The target is the UPF0235 protein GX630_07605.

Target sequence: MASRKTRRATLSGDDQSPGQAEIGPAIRVGTDALLVGVRVSPSARRTVLRGLYGDRLKVAVSAPPEDNRANQALTEVLAGWLGLRREDVRIEAGHASRDKVVAFAGISEAQLRSKLARLLEADRR

Starting minibinder: QPPNLSPEERARRRRRAMLRFDAETARRKLGNGPSLEEVQAWLRKKPGYENVTIAEIRAAEAQ

Modelled complex:
């Protein structure tokens, strides 16, 4: 009976739509921010949300990986998609890796889940 | 939050944040009450964690 450990730091997921349930593991509550796992594909033809890869959102960015350009493009596109200011989105970990943890301020957990679910739903069509 | 941390301290903080995130994933994938050794073994299969230690995992998961 290990369900206790999933209730400690993880957020409530009740009353979610089916699309929101798929993104649940990617979103975590951190100490000072909401955290989202992201897998970045740089040098893509278009910047787009591609879906989920494990506990991470797959995001393609058109920027190349060098010189933090993909990182800047990632934070800019996420801020735009979520209606946040640039300072509300920062890379928390994984600056030199395709696997990243991105921190979000200025948005509630419920709003973040809803907006990401809608983006993922649009990508699947 | 204005971090005036040294580059080394900033890198350590970033590595700890990533490890905490990935250790939480490991625990979800492994299921009911995995040992730290099981979490370590799962993580060591990922690029970048080939040499992760129990002490590092414990520190990342601590407050």
């Amino acid at each position: 009976m290990a369900s206790r450990k999933t209730r400690r730091a993880t957020l409530s997921g009740d009353d979610q739509s089916p699309g929101q349930a798929e993104i649940g593991p990617a979103i975590r509550v951190g100490t000072d921010a909401l955290l989202v796992g992201v897998r970045v594909s740089p040098s893509a033809r278009r910047t787009v949300l591609r879906g989920l890869y494990g506990d991470r959102l797959k995001v393609a960015v058109s920027a190349p990986p060098e010189d933090n350009r993909a990182n800047q493009a990632l934070t800019e596109v996420l801020a735009g998609w979520l209606g946040l200011r640039r300072e509300d989105v920062r890379i928390e970990a994984g600056h030199a890796s395709r696997d990243k943890v991105v921190a979000f301020a200025g948005i509630s957990e419920a709003q973040l889940r809803s907006k990401l679910a809608r983006l993922l739903e649009a990508d699947r069509r | 939050q204005p971090p005036n941390l040294s580059p080394e301290e900033r890198a350590r903080r970033r590595r700890r944040a990533m490890l905490r995130f990935d250790a939480e994933t490991a625990r979800r994938k492994l299921g009911n009450g995995p040992s730290l050794e099981e979490v370590q073994a799962w993580l060591r299969k990922k690029p970048g964690y080939e040499n992760v230690t129990i002490a590092e995992i414990r520190a990342a998961e601590a407050q």

All structures here, and all verdicts on whether a mutation helps or harms binding, are computed rather than measured.

Round 1 puts glutamine in place of Thr25 and aspartate in place of Arg28, both in the binder's first helix. Thr25 hydrogen-bonds to target Arg28 and Asp55. Binder Arg28 forms a salt bridge with that aspartate and rests on target Pro25, near the like charge of the target's own Arg28. Here is what the pair does to this binder: it sharply lowers predicted affinity. No reliable bound arrangement emerges. An acid facing target Asp55 may turn attraction into repulsion, though either mutation could be responsible.

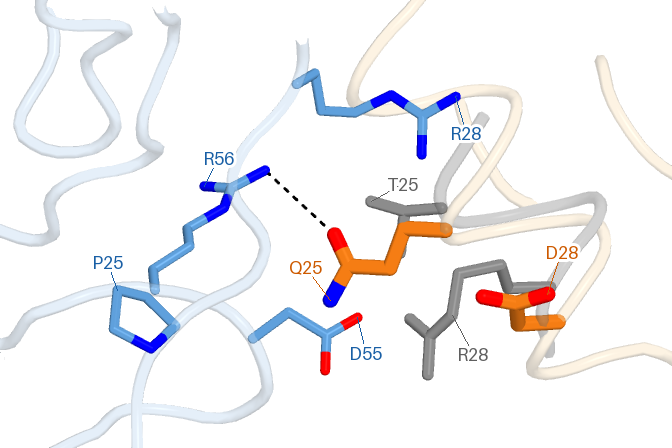
Glutamine in place of Thr25 and aspartate in place of binder Arg28, by target Pro25, Arg28 and Asp55, with old side chains gray, new ones orange and target residues blue. Dashes in these pictures mark polar contacts in a single prediction; the text follows the consensus of the predictions, so the two can differ.

Round 2 tries histidine in place of Arg14, which lies against target His95, and alanine in place of Asp22, which pairs with target Arg56. The prediction marks this as a much worse binder. Its placement is uncertain. Alanine cannot keep the salt bridge, a plausible cost that cannot be separated from the histidine's effect.

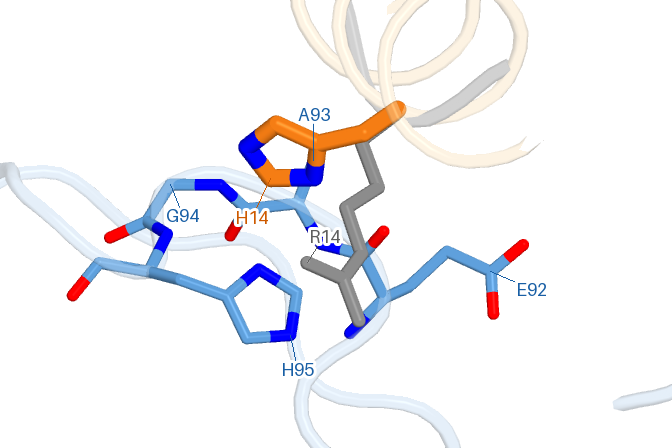
Histidine in place of Arg14, overlaid on the earlier pose beside target Glu92 to His95.

Round 3 puts tryptophan in place of Phe21, a first-helix residue that sits against target Arg28, Val36, Gly37, Arg56 and Val101. Predicted affinity turns out higher, and this design becomes the running best. Trp21 keeps a backbone hydrogen bond to target Arg28 and trades contact with target Arg56 for Leu35. The larger ring probably covers this mostly nonpolar patch of strands more fully, outweighing nearby losses that include binder Glu24's salt bridge.

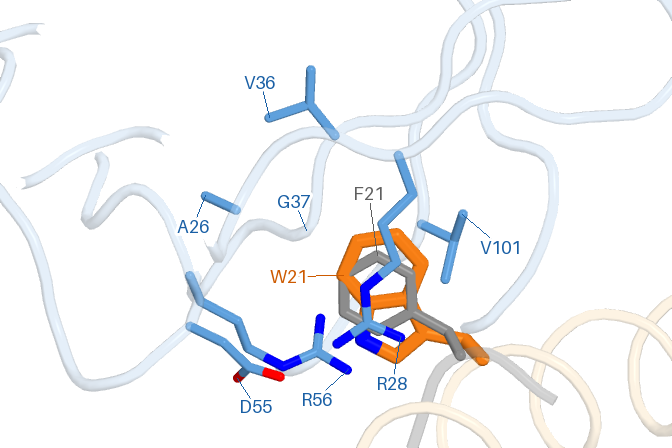
Tryptophan in place of Phe21, among target Arg28, Val36, Gly37, Arg56 and Val101.

Round 4 tries lysine in place of Glu24, which leans on target Arg28 one helical turn further along. Once lysine is in the sequence, affinity is expected to be far lower. The binder finds no definite position, perhaps because the new positive charge repels that arginine.

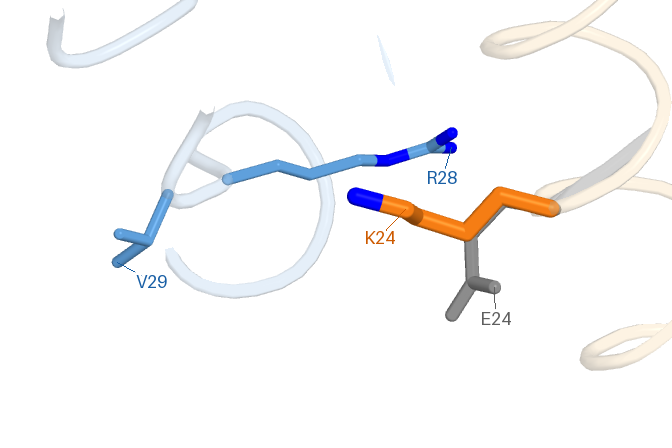
Lysine in place of Glu24, overlaid on the earlier pose by target Arg28 and Val29.

Round 5 brings arginine in place of Ala17, which grazes target Glu92 and Ala93, and glutamine in place of Lys46, a loop residue with no lasting target contact. Engineered into the running best, these mutations greatly loosen predicted binding. The new contacts cannot be assigned. Crowding at position 17 is a reasonable guess, but neither mutation is tested alone.

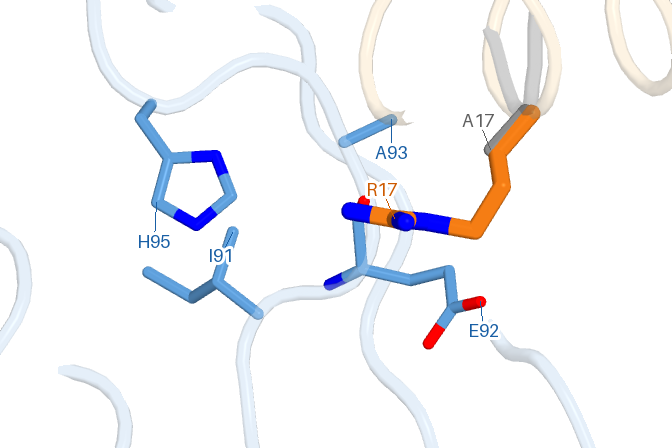
Arginine in place of Ala17, overlaid on the earlier pose near target Ile91, Glu92, Ala93 and His95.

Round 6 puts asparagine in place of Met18 and arginine in place of Trp21. The methionine lies on target Ala93, Lys100 and Val101, and the tryptophan on target Arg28, Leu35 to Gly37 and Val101. The computed effect on this binder is a steep drop in affinity. No dependable complex appears, probably because polar groups are poor substitutes for the hydrophobic side chains covering these strands.

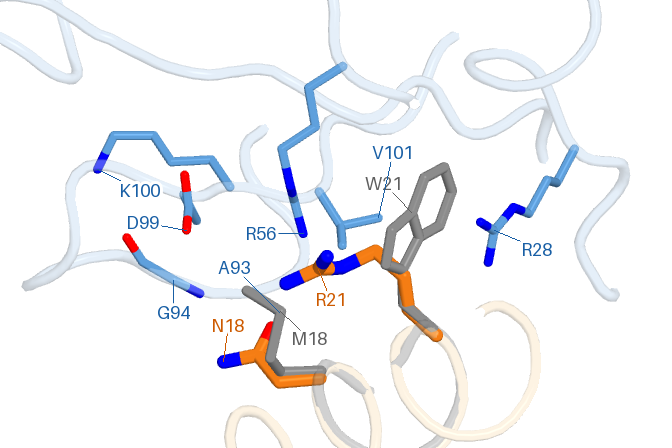
Asparagine in place of Met18 and arginine in place of Trp21, overlaid on the earlier pose near target Arg28, Ala93 and Val101.

Round 7 tries glutamine in place of Arg14, now hydrogen-bonded to target His95, and arginine in place of Met18, over target Ala93, Lys100 and Val101. By prediction, this is a far worse binder. Gln14 keeps the histidine contacts, whereas Arg18 only brushes target Ala93, Gly94, Ser97 and Asp99. That suggests lost methionine packing is the cause, without proving it.

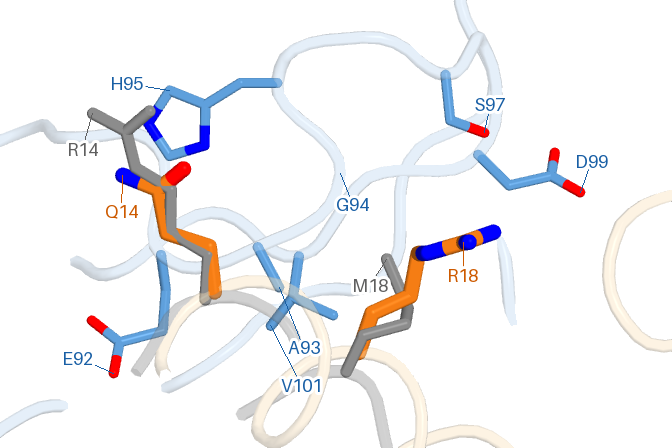
Glutamine in place of Arg14 and arginine in place of Met18, with target Ala93, His95, Asp99 and Val101.

Round 8 puts glutamate in place of Arg14, the partner of target His95, and phenylalanine in place of Glu24, which touches target Arg28. Modelled affinity following these mutations is higher, and both enter the running best. Glu14 rests on target Ala93 and His95, hydrogen-bonding to the histidine and to the backbone of target Gly94 and His95. Phe24 lies against target Ile27 and Arg28. A carboxylate suits a loop's backbone amides and a ring offers a broad packing surface, so either may help. Binder Arg20 also meets target Arg28, while Trp21 and Thr25 lose their hydrogen bonds to it and binder Asp22 loses its salt bridge.

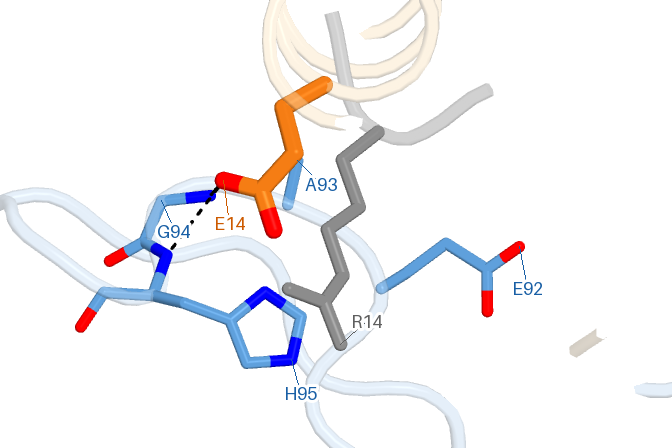
Glutamate in place of Arg14, beside target Glu92, Ala93, Gly94 and His95.

Round 9 tries isoleucine in place of Met18, currently against target Ala93 and Val101. With isoleucine in the sequence, affinity is expected to be lower. Ile18 keeps the alanine contact but misses the valine, suggesting that the site needs methionine's reach as well as its hydrophobicity.

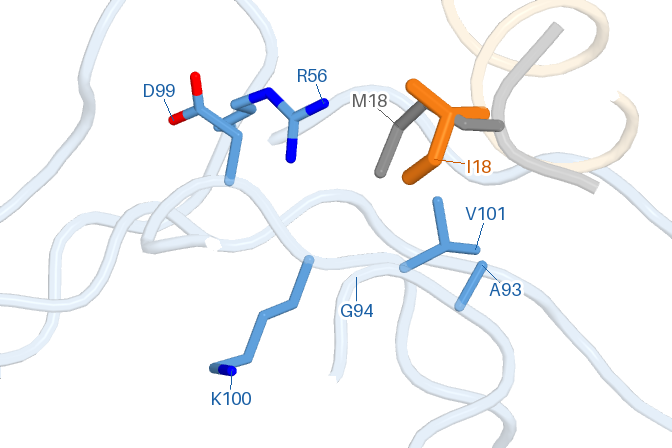
Isoleucine in place of Met18, near target Ala93, Lys100 and Val101.

Round 10 puts serine in place of Thr25, which now touches target Asp55 without a hydrogen bond. Built into the running best, the mutation tightens predicted binding, and it is carried forward. Ser25 both touches and hydrogen-bonds to that aspartate, and binder Asp22 regains its salt bridge with target Arg56. Removing the methyl group may let the hydroxyl line up better.

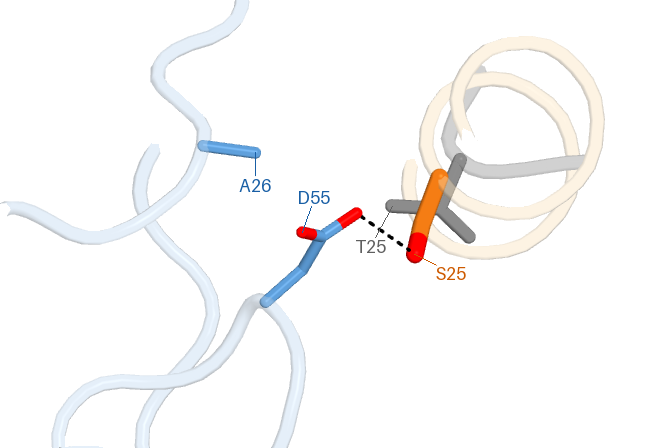
Serine in place of Thr25, with target Ala26 and Asp55.

Round 11 tries methionine in place of Phe24, whose ring now spans target Ala26, Ile27 and Arg28. What this does to the binder is lower its predicted affinity greatly. Met24 reaches only the arginine. Binder Trp21 and Ser25 gain hydrogen bonds to that residue, while binder Arg20 loses touch with it. The new bonds apparently cannot make up for the ring's coverage of the loop.

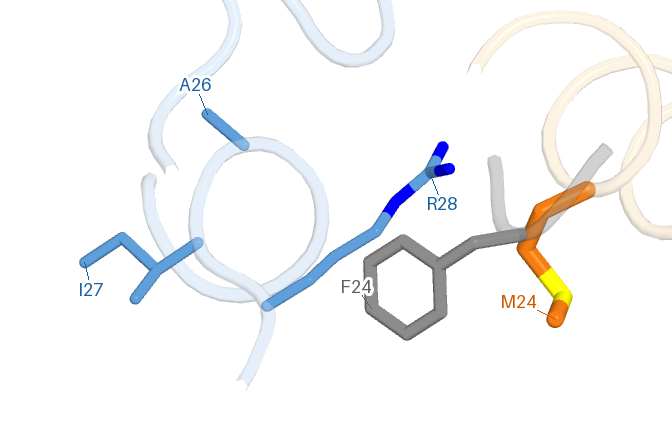
Methionine in place of Phe24, alongside target Ala26, Ile27 and Arg28.

Round 12 brings proline in place of Asp22, the partner of target Arg56, and alanine in place of Ser25, the partner of target Asp55. The computed verdict is a much worse binder, with no settled position on the target. Neither new side chain can make the old polar bonds, and proline may also distort the helix.

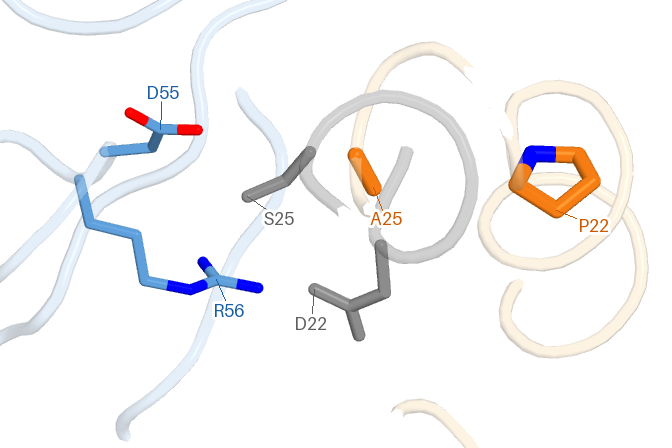
Proline in place of Asp22 and alanine in place of Ser25, overlaid on the earlier pose by target Asp55 and Arg56.

Round 13 puts leucine in place of Arg20, which lies against target Arg28 although both are positive. Predicted affinity turns out lower. Leu20 still touches the target arginine and the like-charge pairing is gone, so the contacts do not explain the result.

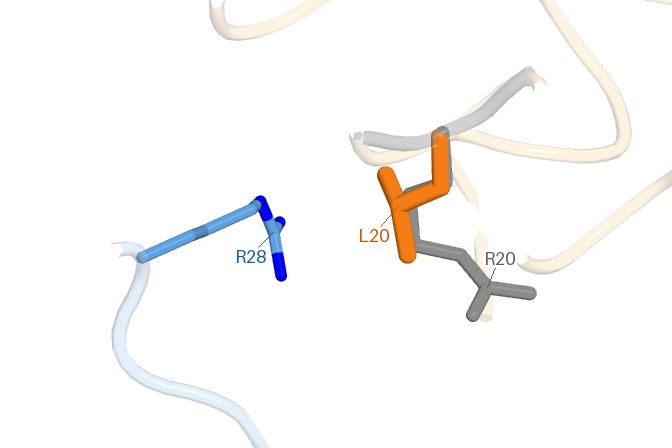
Leucine in place of Arg20, next to target Arg28.

Round 14 tries leucine in place of Glu14, which hydrogen-bonds to the target loop at Gly94 and His95. Once leucine is present, expected affinity is far lower. No clear binding mode remains, plausibly because a hydrocarbon side chain cannot accept those hydrogen bonds.

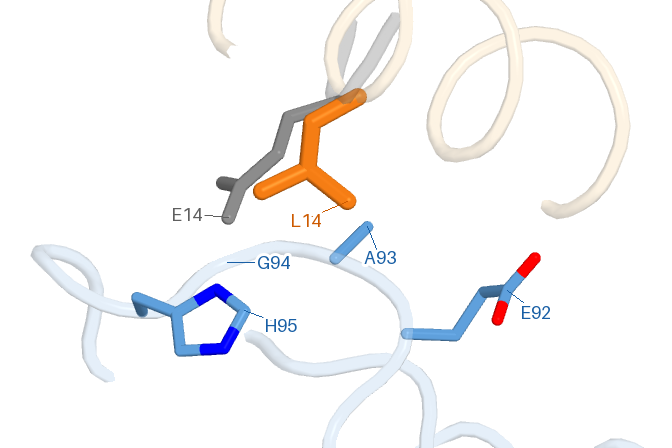
Leucine in place of Glu14, overlaid on the earlier pose beside target Glu92 to His95.

Round 15 puts arginine in place of Trp21, this time alone. The tryptophan covers target Ala26, Arg28, Leu35 to Gly37 and Val101. Introduced into the running best, the mutation severely loosens modelled binding. The binder cannot be placed reliably, probably because a flexible, charged side chain suits neither the nonpolar patch nor the neighbouring target arginine.

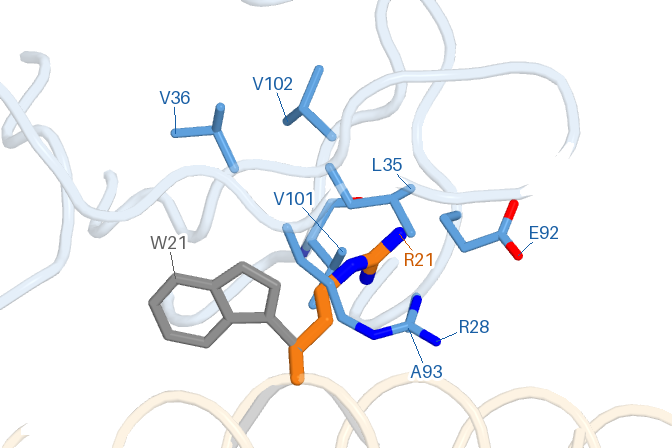
Arginine in place of Trp21, overlaid on the earlier pose among target Arg28, Leu35, Val36 and Val101.

Round 16 combines tryptophan in place of Glu14, at target Ala93 to His95, with glutamine in place of Phe24, at target Ala26 to Arg28. Together they sharply lower this binder's predicted affinity. The bound geometry is unresolved. Giving up the loop hydrogen bonds and the aromatic packing could each contribute.

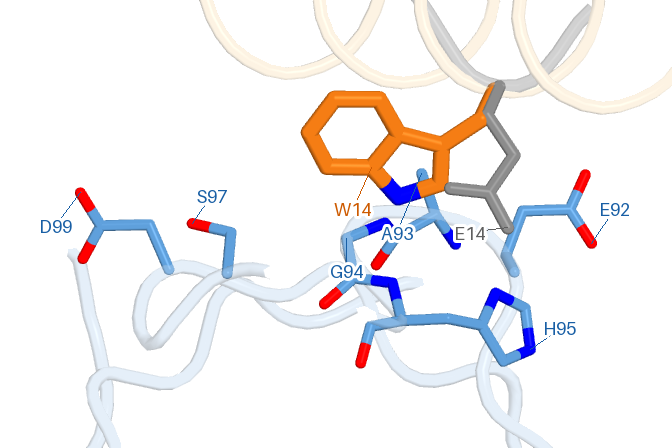
Tryptophan in place of Glu14, overlaid on the earlier pose near target Ala93, Gly94, His95 and Asp99.

Round 17 tries glutamine in place of binder Arg28, which touches target Ala26 and forms a salt bridge with target Asp55. The prediction labels this a worse binder. Gln28 makes no persistent contact, and binder Ser25 no longer nestles against the aspartate. The long, positive side chain likely helps hold this end of the interface.

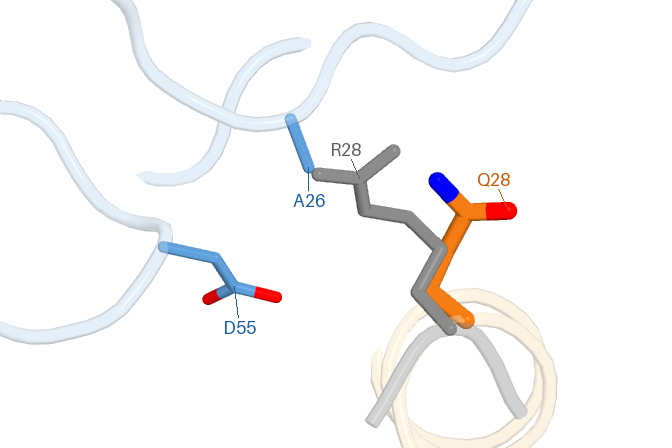
Glutamine in place of binder Arg28, with target Ala26 and Asp55.

Round 18 puts phenylalanine in place of Glu14, which touches target Ala93 and bonds to target Gly94 and His95. Computed affinity comes out far lower. There is no trustworthy pose, and, as with leucine, nonpolar bulk seems unable to replace the hydrogen bonds.

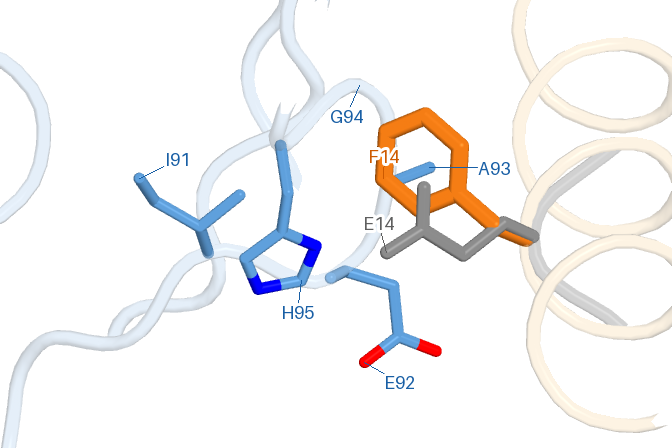
Phenylalanine in place of Glu14, overlaid on the earlier pose beside target Ile91 to His95.

Round 19 brings proline in place of Arg20, which rests on target Arg28, and isoleucine in place of Lys29, which skims target Gly54 and Asp55. Once both are in the sequence, affinity is predicted to be much lower. How the binder would sit is unclear. Proline may disrupt the helix right beside Trp21, though the isoleucine could share the blame.

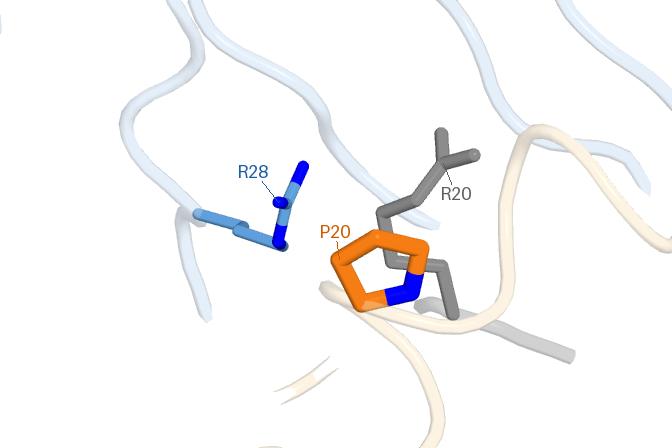
Proline in place of Arg20, overlaid on the earlier pose next to target Arg28.

The best design overall is the one from round 10, which is predicted to bind far better than the start and has a confidently modelled interface. It carries glutamate in place of Arg14, tryptophan in place of Phe21, phenylalanine in place of Glu24 and serine in place of Thr25.

Final sequence: QPPNLSPEERARRERRAMLRWDAFSARRKLGNGPSLEEVQAWLRKKPGYENVTIAEIRAAEAQ

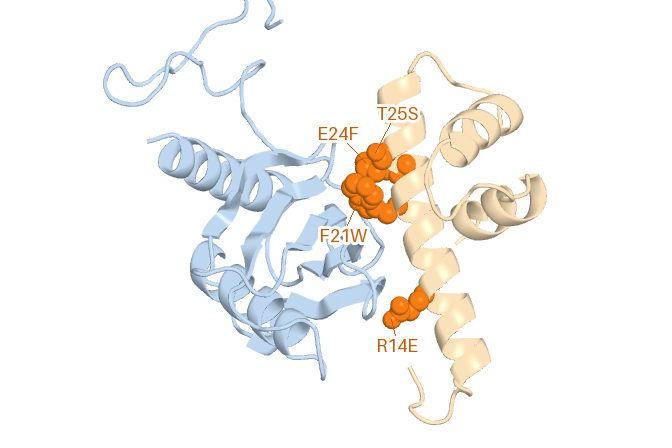
The final complex, with the target pale blue, the binder pale orange and the side chains that differ from the start as orange spheres.

Against this target, the predictions favor a binding helix with a hydrophobic centre and polar contacts at its edges. In the centre, binder position 21 prefers tryptophan over target Leu35 to Gly37 and Val101. Position 18 needs a long nonpolar side chain such as methionine to span target Ala93 and Val101, and position 24 does best with an aromatic ring along target Ala26 to Arg28.

At the edges, the predictions favor glutamate at binder position 14 to hydrogen-bond with target Gly94 and His95, and serine at 25 and arginine at 28 to engage target Asp55. Binder Asp22 looks worth keeping opposite target Arg56, although it is only ever changed alongside another residue. Arginine does better than leucine at position 20 for reasons that remain unclear.

The predictions argue against nonpolar side chains at binder position 14, positive charge at 21 or 24, and replacements that cover less of the target at 18 or 24. On the weaker evidence of paired mutations, they also disfavor polar side chains at 18, bulk at 17, an acid at 28 and proline within the binding helix.